# Reading mutations in a minibinder against a DUF7053 protein

The target is a DUF7053 domain-containing protein from the fungal group Pleosporomycetidae.

Target sequence: MFSLSTTATLHHVTNLPPGTAPEDAIRLLHNHEVLIRFDPEFAHFDNLPANPSNPEAKRYKITDHMHALPKGLWDSTVTFEAEMTDTEDGVLWIIKAPLGLVQRTTWRCLRTASLAEEDRKGEGEWSLVEDVEINANRLLVGTVKGKCEENWPGAHGKFVKHLKGEP

The site spans a helical stretch from Arg138 to Glu150, strand residues including Lys61, Val78 and Pro98, and loops carrying Ala68 to Trp74 and Leu99. The binder is a helical miniprotein of 66 residues.

Starting binder: NEEREEVAKEGKQLFKQAKEEAEESLAADGDLEAALESYIYIVRLVLRELYKNYGFTPAELLAVLQ

All structures and effects on binding described here come from computational prediction, not from laboratory measurement. Each round mutates the best binder so far, called the parent, and compares the variant with it.

## Round 1: p.Glu49Phe

Binder Glu49 has no contacts to describe, because the starting design cannot be placed reliably on the target. When phenylalanine is introduced, the predicted complex is tighter.

Phe49 rests against target Leu139 and Gly142, and its backbone hydrogen-bonds to Thr143. Glycine has no side chain, so it probably leaves a shallow surface that a flat ring covers better than a carboxylate. The mutation is carried forward.

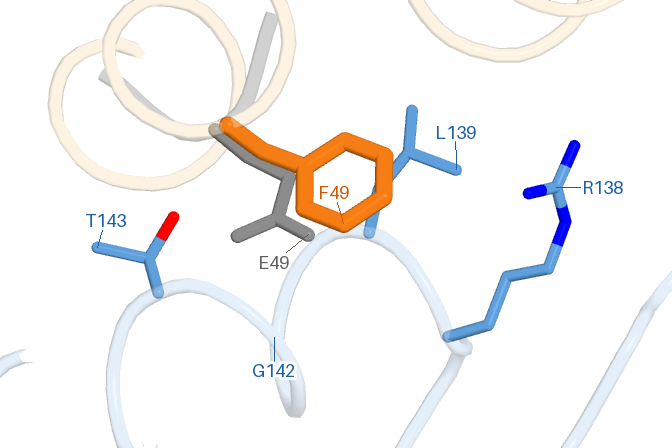
p.Glu49Phe near target Leu139, Gly142 and Thr143, with the old binder overlaid on the new pose: old side chain gray, new one orange, target residues blue. These views use one predicted model apiece and draw its polar contacts as dashes; only those that persist from model to model count as bonds in the text.

## Round 2: p.Arg48Thr

Binder Arg48 lies against target Thr143. Swapped into the parent, threonine greatly boosts predicted binding.

Thr48 keeps that contact and adds target Ala68. Binder Tyr51 also reaches Ala68, and binder Glu33 forms a salt bridge with target Lys61, while binder Gln17 leaves target Leu99. The shorter side chain may let the whole helix seat better. This variant becomes the parent.

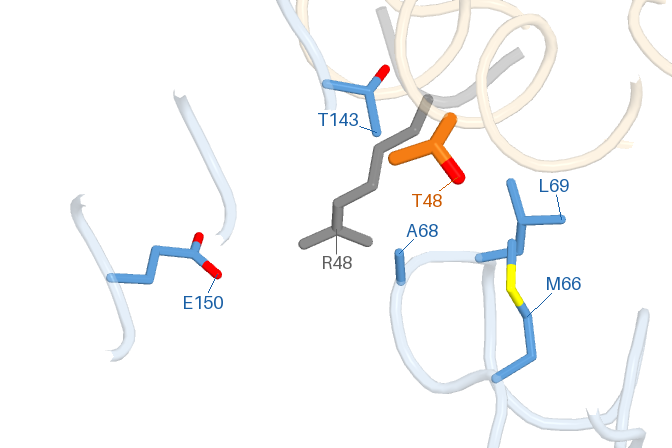
p.Arg48Thr beside target Ala68 and Thr143.

## Round 3: p.Ile42Val

Binder Ile42 contacts target Pro98 and Leu140. With valine in its place, modelled binding drops.

Val42 touches target Pro98 and Leu99 but no longer Leu140. Binder Val46 gains target Leu139, and the binder's Glu33 salt bridge disappears. Valine is one carbon smaller and probably underfills this hydrophobic spot. Ile42 stays.

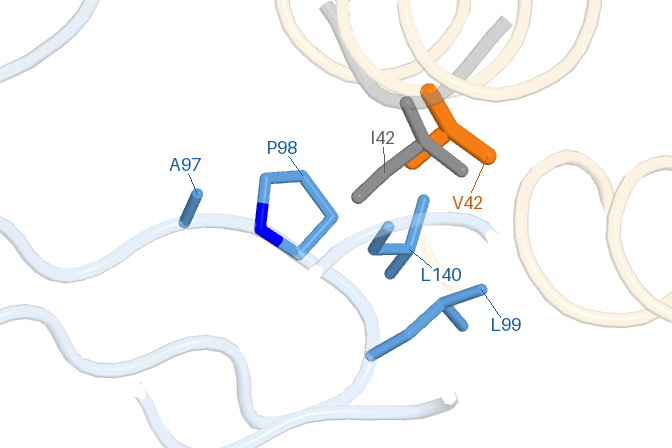
p.Ile42Val among target Pro98, Leu99 and Leu140.

## Round 4: p.Ala18Phe

Ala18, on the binder's first helix, sits against target Leu99. With phenylalanine there, the prediction is for much weaker binding than the parent's.

No dependable bound arrangement remains. A likely explanation is that the space fits a methyl group but cannot take a ring. The parent keeps Ala18.

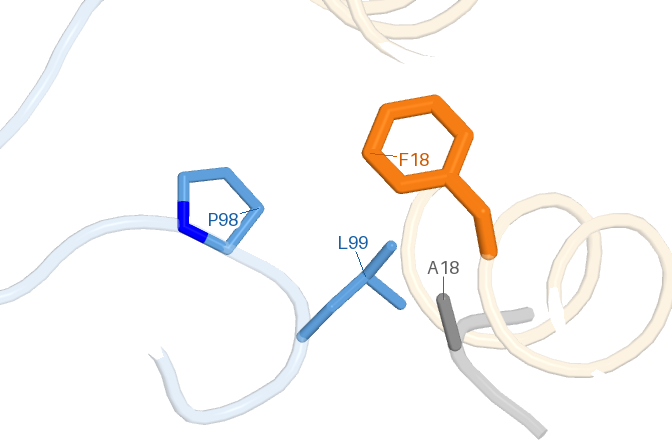
p.Ala18Phe next to target Pro98 and Leu99.

## Round 5: p.Asp29Thr and p.Ile40Asn

Neither Asp29 nor Ile40 of the binder touches the target consistently. Calculations indicate that the two mutations together favor complex formation.

Thr29 still has no steady partner, but Asn40 hydrogen-bonds to the backbone of target Thr77, and binder Gln17 regains target Leu99. An amide can pair with an exposed strand backbone as isoleucine cannot. That may explain the gain, though neither mutation is tested alone. Both are kept.

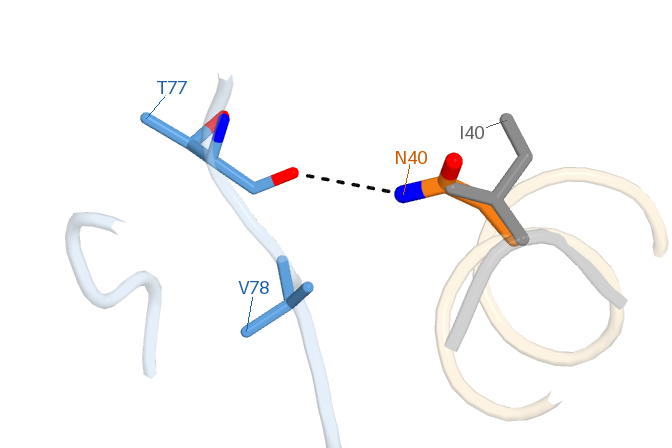
p.Ile40Asn beside target Thr77 and Val78.

## Round 6: p.Leu14Lys and p.Glu21Asp

Binder Leu14 nestles among target Leu99, Asn137 and Leu139. Binder Glu21 touches target Pro98 and hydrogen-bonds to the Leu99 backbone. When both mutations are introduced, the predicted complex is far weaker.

The variant cannot be positioned with confidence. Lysine would put a charge between leucines, and aspartate may be too short for the hydrogen bond, so either could be responsible. Both are discarded.

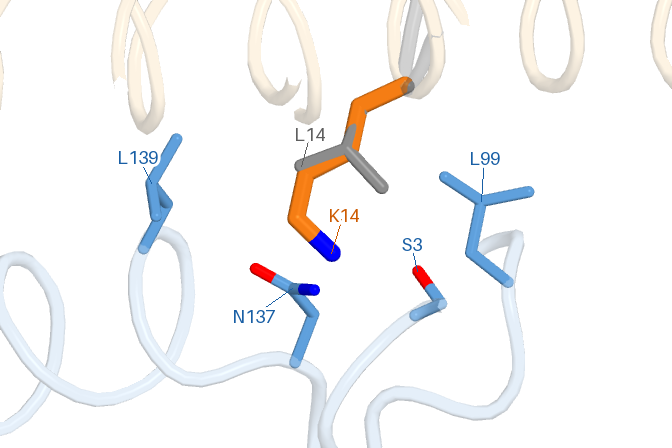
p.Leu14Lys overlaid on the parent's pose, near target Leu99, Asn137 and Leu139.

## Round 7: p.Phe15Ile and p.Arg44Asn

Binder Phe15 makes no lasting target contact, while binder Arg44 stretches across target Met66, Trp74 and Val78. The computed verdict is that the pair stabilizes binding.

Ile15 remains without a partner and Asn44 touches only target Val78, so the contacts do not explain the gain. Removing a bulky charge from a nonpolar patch might help, as might altered packing within the binder. Both mutations join the parent.

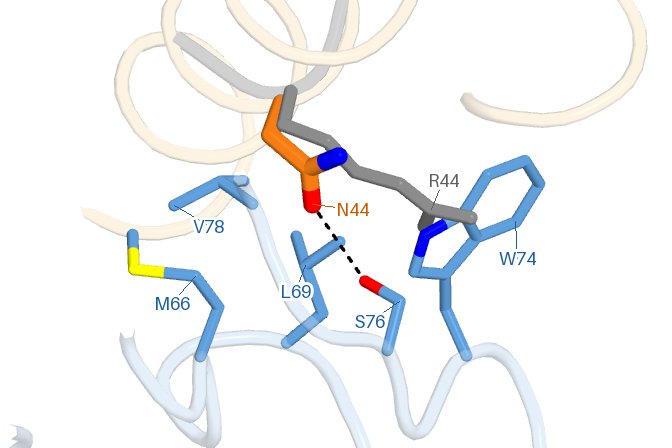
p.Arg44Asn with target Met66, Trp74 and Val78.

## Round 8: p.Ala8Thr and p.Leu65Ala

Binder Ala8 has no regular target contact, and Leu65, on the binder's third helix, leans on target Trp74. Swapped into the parent, the pair leaves predicted binding essentially unaltered.

Thr8 gains no partner, and Ala65 still meets the tryptophan, which suggests that this contact needs little bulk. Neither mutation is kept.

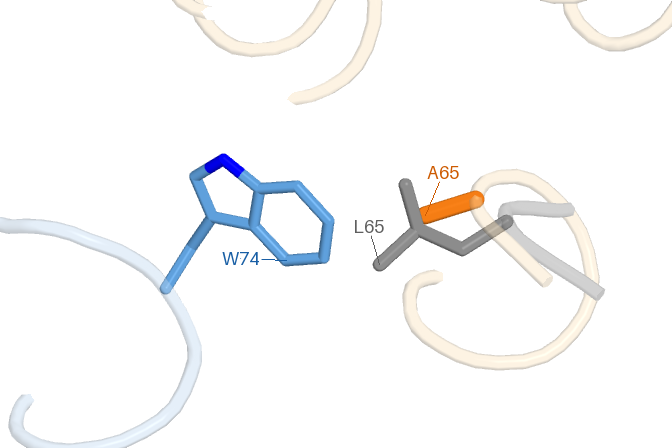
p.Leu65Ala beside target Trp74.

## Round 9: p.Glu10Lys and p.Tyr51Phe

Binder Glu10 hydrogen-bonds to target Asn137, forms a salt bridge with Arg138 and touches Leu139. Binder Tyr51 covers target Ala68, Leu69 and Pro70. With both mutations, modelled binding drops sharply.

Lys10 holds none of the old contacts, and Phe51 retains only target Pro70. Reversing the charge beside an arginine is the likelier cause, although this round cannot separate the two. The parent is retained.

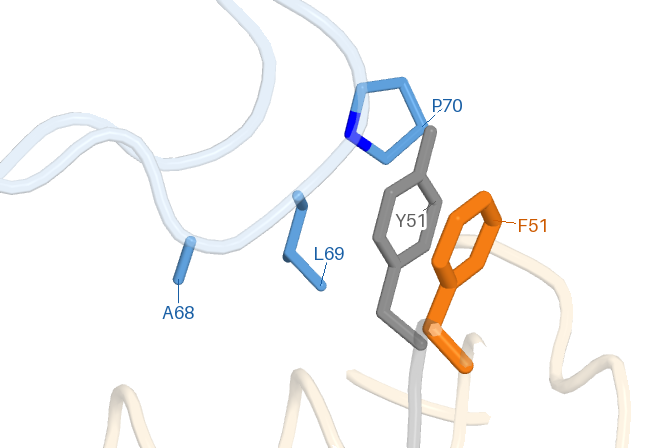
p.Tyr51Phe with target Ala68, Leu69 and Pro70.

## Round 10: p.Phe49Met

Binder Phe49 lies over target Leu139 and Gly142, its backbone bonded to Thr143. With methionine, binding is predicted to weaken relative to the parent.

Met49 keeps the same partners, and binder Tyr54 even adds a hydrogen bond to target Arg138, so the contacts leave the loss unexplained. A flexible chain may cover this surface less well than a rigid ring. Phe49 stays.

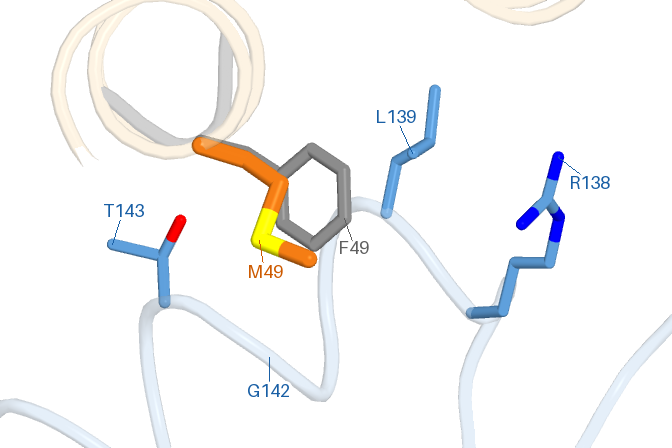
p.Phe49Met near target Arg138, Leu139 and Gly142.

## Round 11: p.Phe49Tyr and p.Tyr51Ser

Binder Phe49 faces the target helix at Leu139 and Gly142, and binder Tyr51 faces the target loop from Ala68 to Pro70. Calculations indicate that the pair is about neutral toward complex formation.

Tyr49 keeps the old contacts and adds a hydrogen bond to target Arg138, while Ser51 only grazes the loop. Either the effects cancel or both are small. Neither mutation is carried forward.

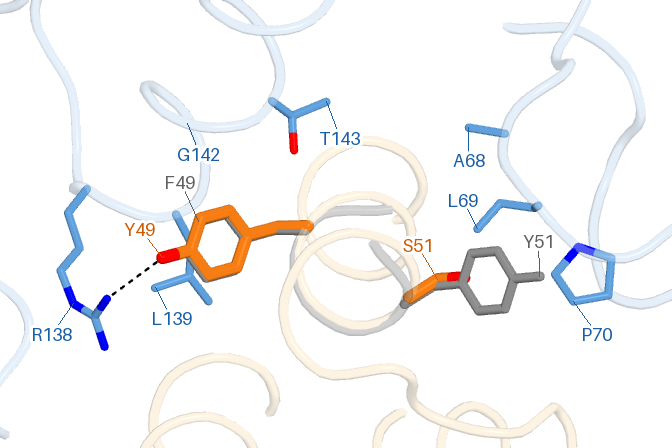
p.Phe49Tyr and p.Tyr51Ser with target Ala68 to Pro70, Arg138 and Leu139.

## Round 12: p.Phe49Tyr

Binder Phe49, in contact with target Leu139, Gly142 and Thr143, now changes alone. When tyrosine is introduced, the predicted complex is about as tight as before.

The hydrogen bond to target Arg138 appears again, perhaps only repaying the cost of taking the hydroxyl out of water. Read alongside round 11, this suggests that losing the binder's Tyr51 ring costs little, and points further toward p.Glu10Lys in round 9. The parent is unchanged.

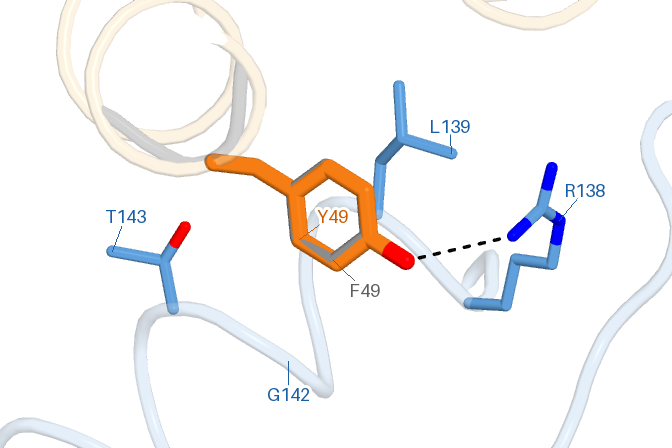
p.Phe49Tyr beside target Arg138, Leu139 and Gly142.

## Round 13: p.Glu33Trp and p.Leu45Lys

Binder Glu33 pairs with target Lys61. Binder Leu45 fits against target Leu140, Thr143 and Val144, with a backbone hydrogen bond to Thr143. The computed verdict on the two mutations is strongly destabilizing.

Trp33 scarcely reaches target Lys61, and Lys45 keeps only Thr143. Binder Val7, Ser38 and Tyr41 each lose a contact, though binder Ile42 gains target Leu99. A charge in the hydrophobic patch plausibly does the damage, but it is not isolated here. Both mutations are dropped.

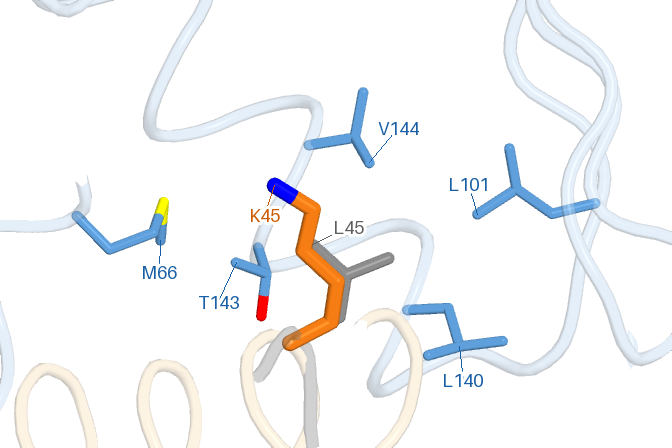
p.Leu45Lys among target Leu140, Thr143 and Val144.

## Round 14: p.Leu45Met

Binder Leu45 occupies that same patch of target Leu140, Thr143 and Val144. Swapped into the parent, methionine does not appreciably alter predicted binding.

Met45 touches target Met66 and Thr143 and keeps the backbone bond. Binder Tyr41, Ile42 and Asn44 gain contacts, while binder Glu21 and Glu33 lose theirs. A flexible nonpolar residue seems to be accommodated through offsetting adjustments. Leu45 stays.

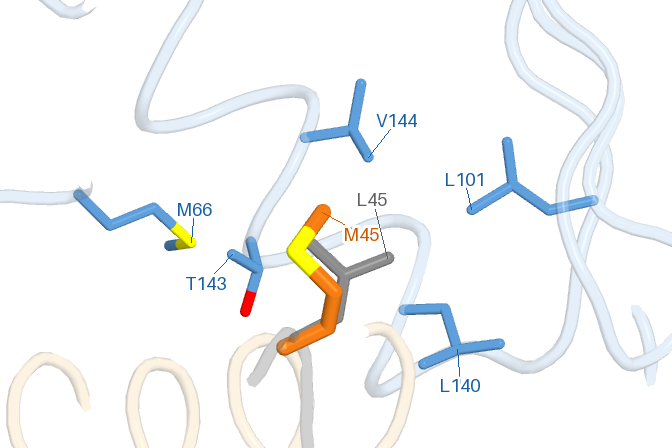
p.Leu45Met with target Met66, Leu140 and Thr143.

## Round 15: p.Glu33Asp

Binder Glu33 forms a salt bridge with target Lys61. With the shorter aspartate, modelled binding holds steady.

Asp33 has no stable target contact, so the bridge appears dispensable, perhaps because binder Glu37 also pairs with that lysine. The mutation is not kept.

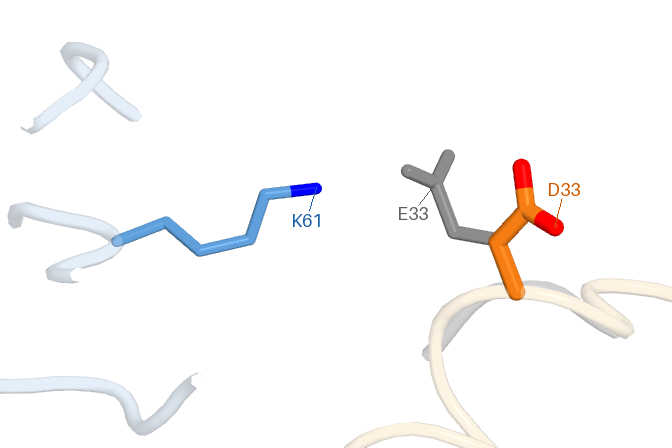
p.Glu33Asp near target Lys61.

## Round 16: p.Gln17Phe and p.Asn44Leu

In this parent, binder Gln17 just brushes target Leu99, and binder Asn44 touches target Val78. The prediction for the pair is binding roughly equal to the parent's.

Phe17 settles on target Leu99, Leu44 on Ser76 and Val78, and binder Thr48 on target Met66 and Ala68. However, the binder's third helix loses contact with target Pro70 and Leu73, which may cancel those gains. The parent stands.

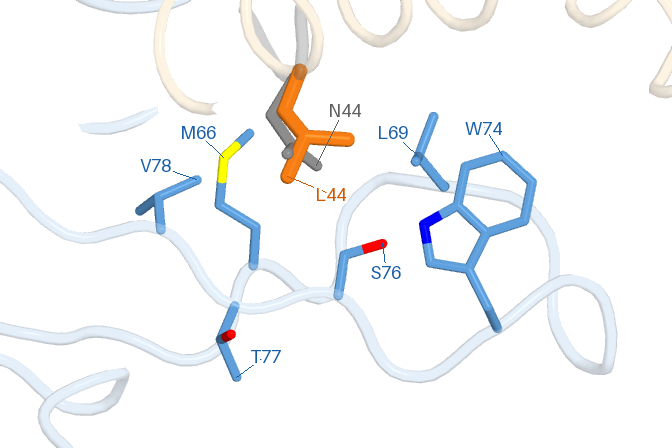
p.Asn44Leu beside target Ser76 and Val78.

## Round 17: p.Ile42Tyr and p.Leu45Thr

Binder Ile42 and Leu45 share target Leu140, the first also touching Pro98 and the second Thr143 and Val144. Calculations indicate that the pair strongly disfavors complex formation.

The binder shifts on the target. Tyr42 meets target Pro98 and Leu99, while Thr45 loses Val144 and the backbone bond. Binder Glu37 trades target Lys61 and Thr79 for Ser76 and Thr77. Enlarging one neighbor while shrinking the other probably spoils the fit. Neither mutation is kept.

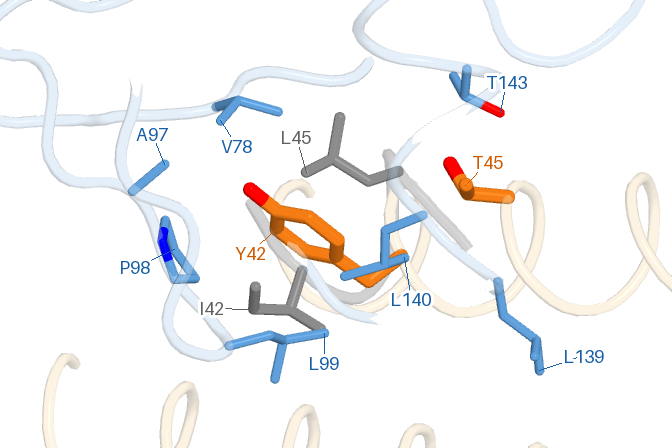
p.Ile42Tyr and p.Leu45Thr with target Pro98, Leu99, Leu140 and Thr143.

## Round 18: p.Phe49His

Binder Phe49 covers target Leu139 and Gly142. When histidine is introduced, the predicted complex is weaker.

His49 keeps target Leu139 and the backbone bond to Thr143 but loses Gly142. Binder Lys52 also loses its salt bridge to target Glu150. The smaller, more polar ring probably covers the patch less well, and Phe49 stays.

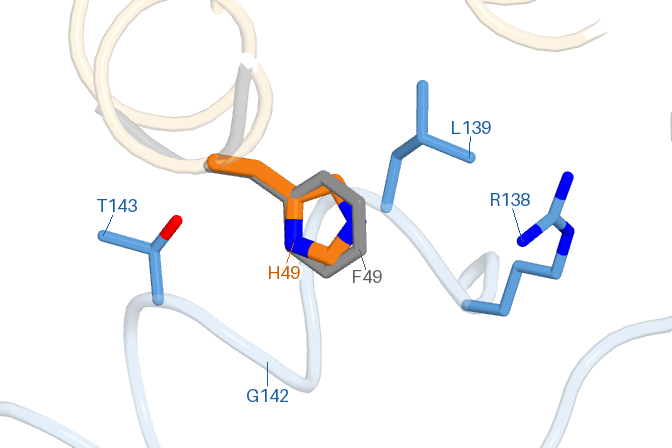
p.Phe49His near target Leu139, Gly142 and Thr143.

## The highest-ranked design

The round 7 variant ranks best, with a confidently modelled interface and far better predicted binding than the start. It carries p.Phe15Ile, p.Asp29Thr, p.Ile40Asn, p.Arg44Asn, p.Arg48Thr and p.Glu49Phe.

Final binder: NEEREEVAKEGKQLIKQAKEEAEESLAATGDLEAALESYNYIVNLVLTFLYKNYGFTPAELLAVLQ

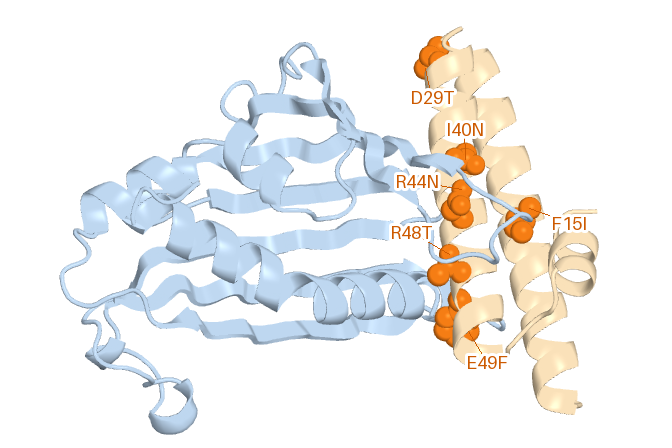
The whole final complex, with the target pale blue, the binder pale orange and the side chains that differ from the start as orange spheres.

## What this target wants from a binder

The predictions favor a hydrophobic core built on the binder's second helix. Position 49 does best with phenylalanine or tyrosine over target Leu139 and Gly142, and less well with methionine, histidine or glutamate. Position 42 favors isoleucine, reaching target Pro98 and Leu140, while 45 accepts leucine or methionine. At 48, compact threonine is strongly preferred to arginine. Asparagines at 40 and 44 appear to suit the target strand at Thr77 and Val78, though each arrives with a second mutation.

On the binder's first helix, the predictions favor a small residue at 18, against target Leu99. Paired mutations also support keeping an acid at 10, beside target Arg138, and a nonpolar residue at 14. The case for binder Glu21 is less clear, and positions 33, 51 and 65 appear more tolerant.

The changes to avoid, on these predictions, are bulk at binder position 18, trimming at 42 and probably lysine at 10, 14 or 45. An extra hydrogen bond or salt bridge at the edge of the site seems to matter less than a close nonpolar fit at its center.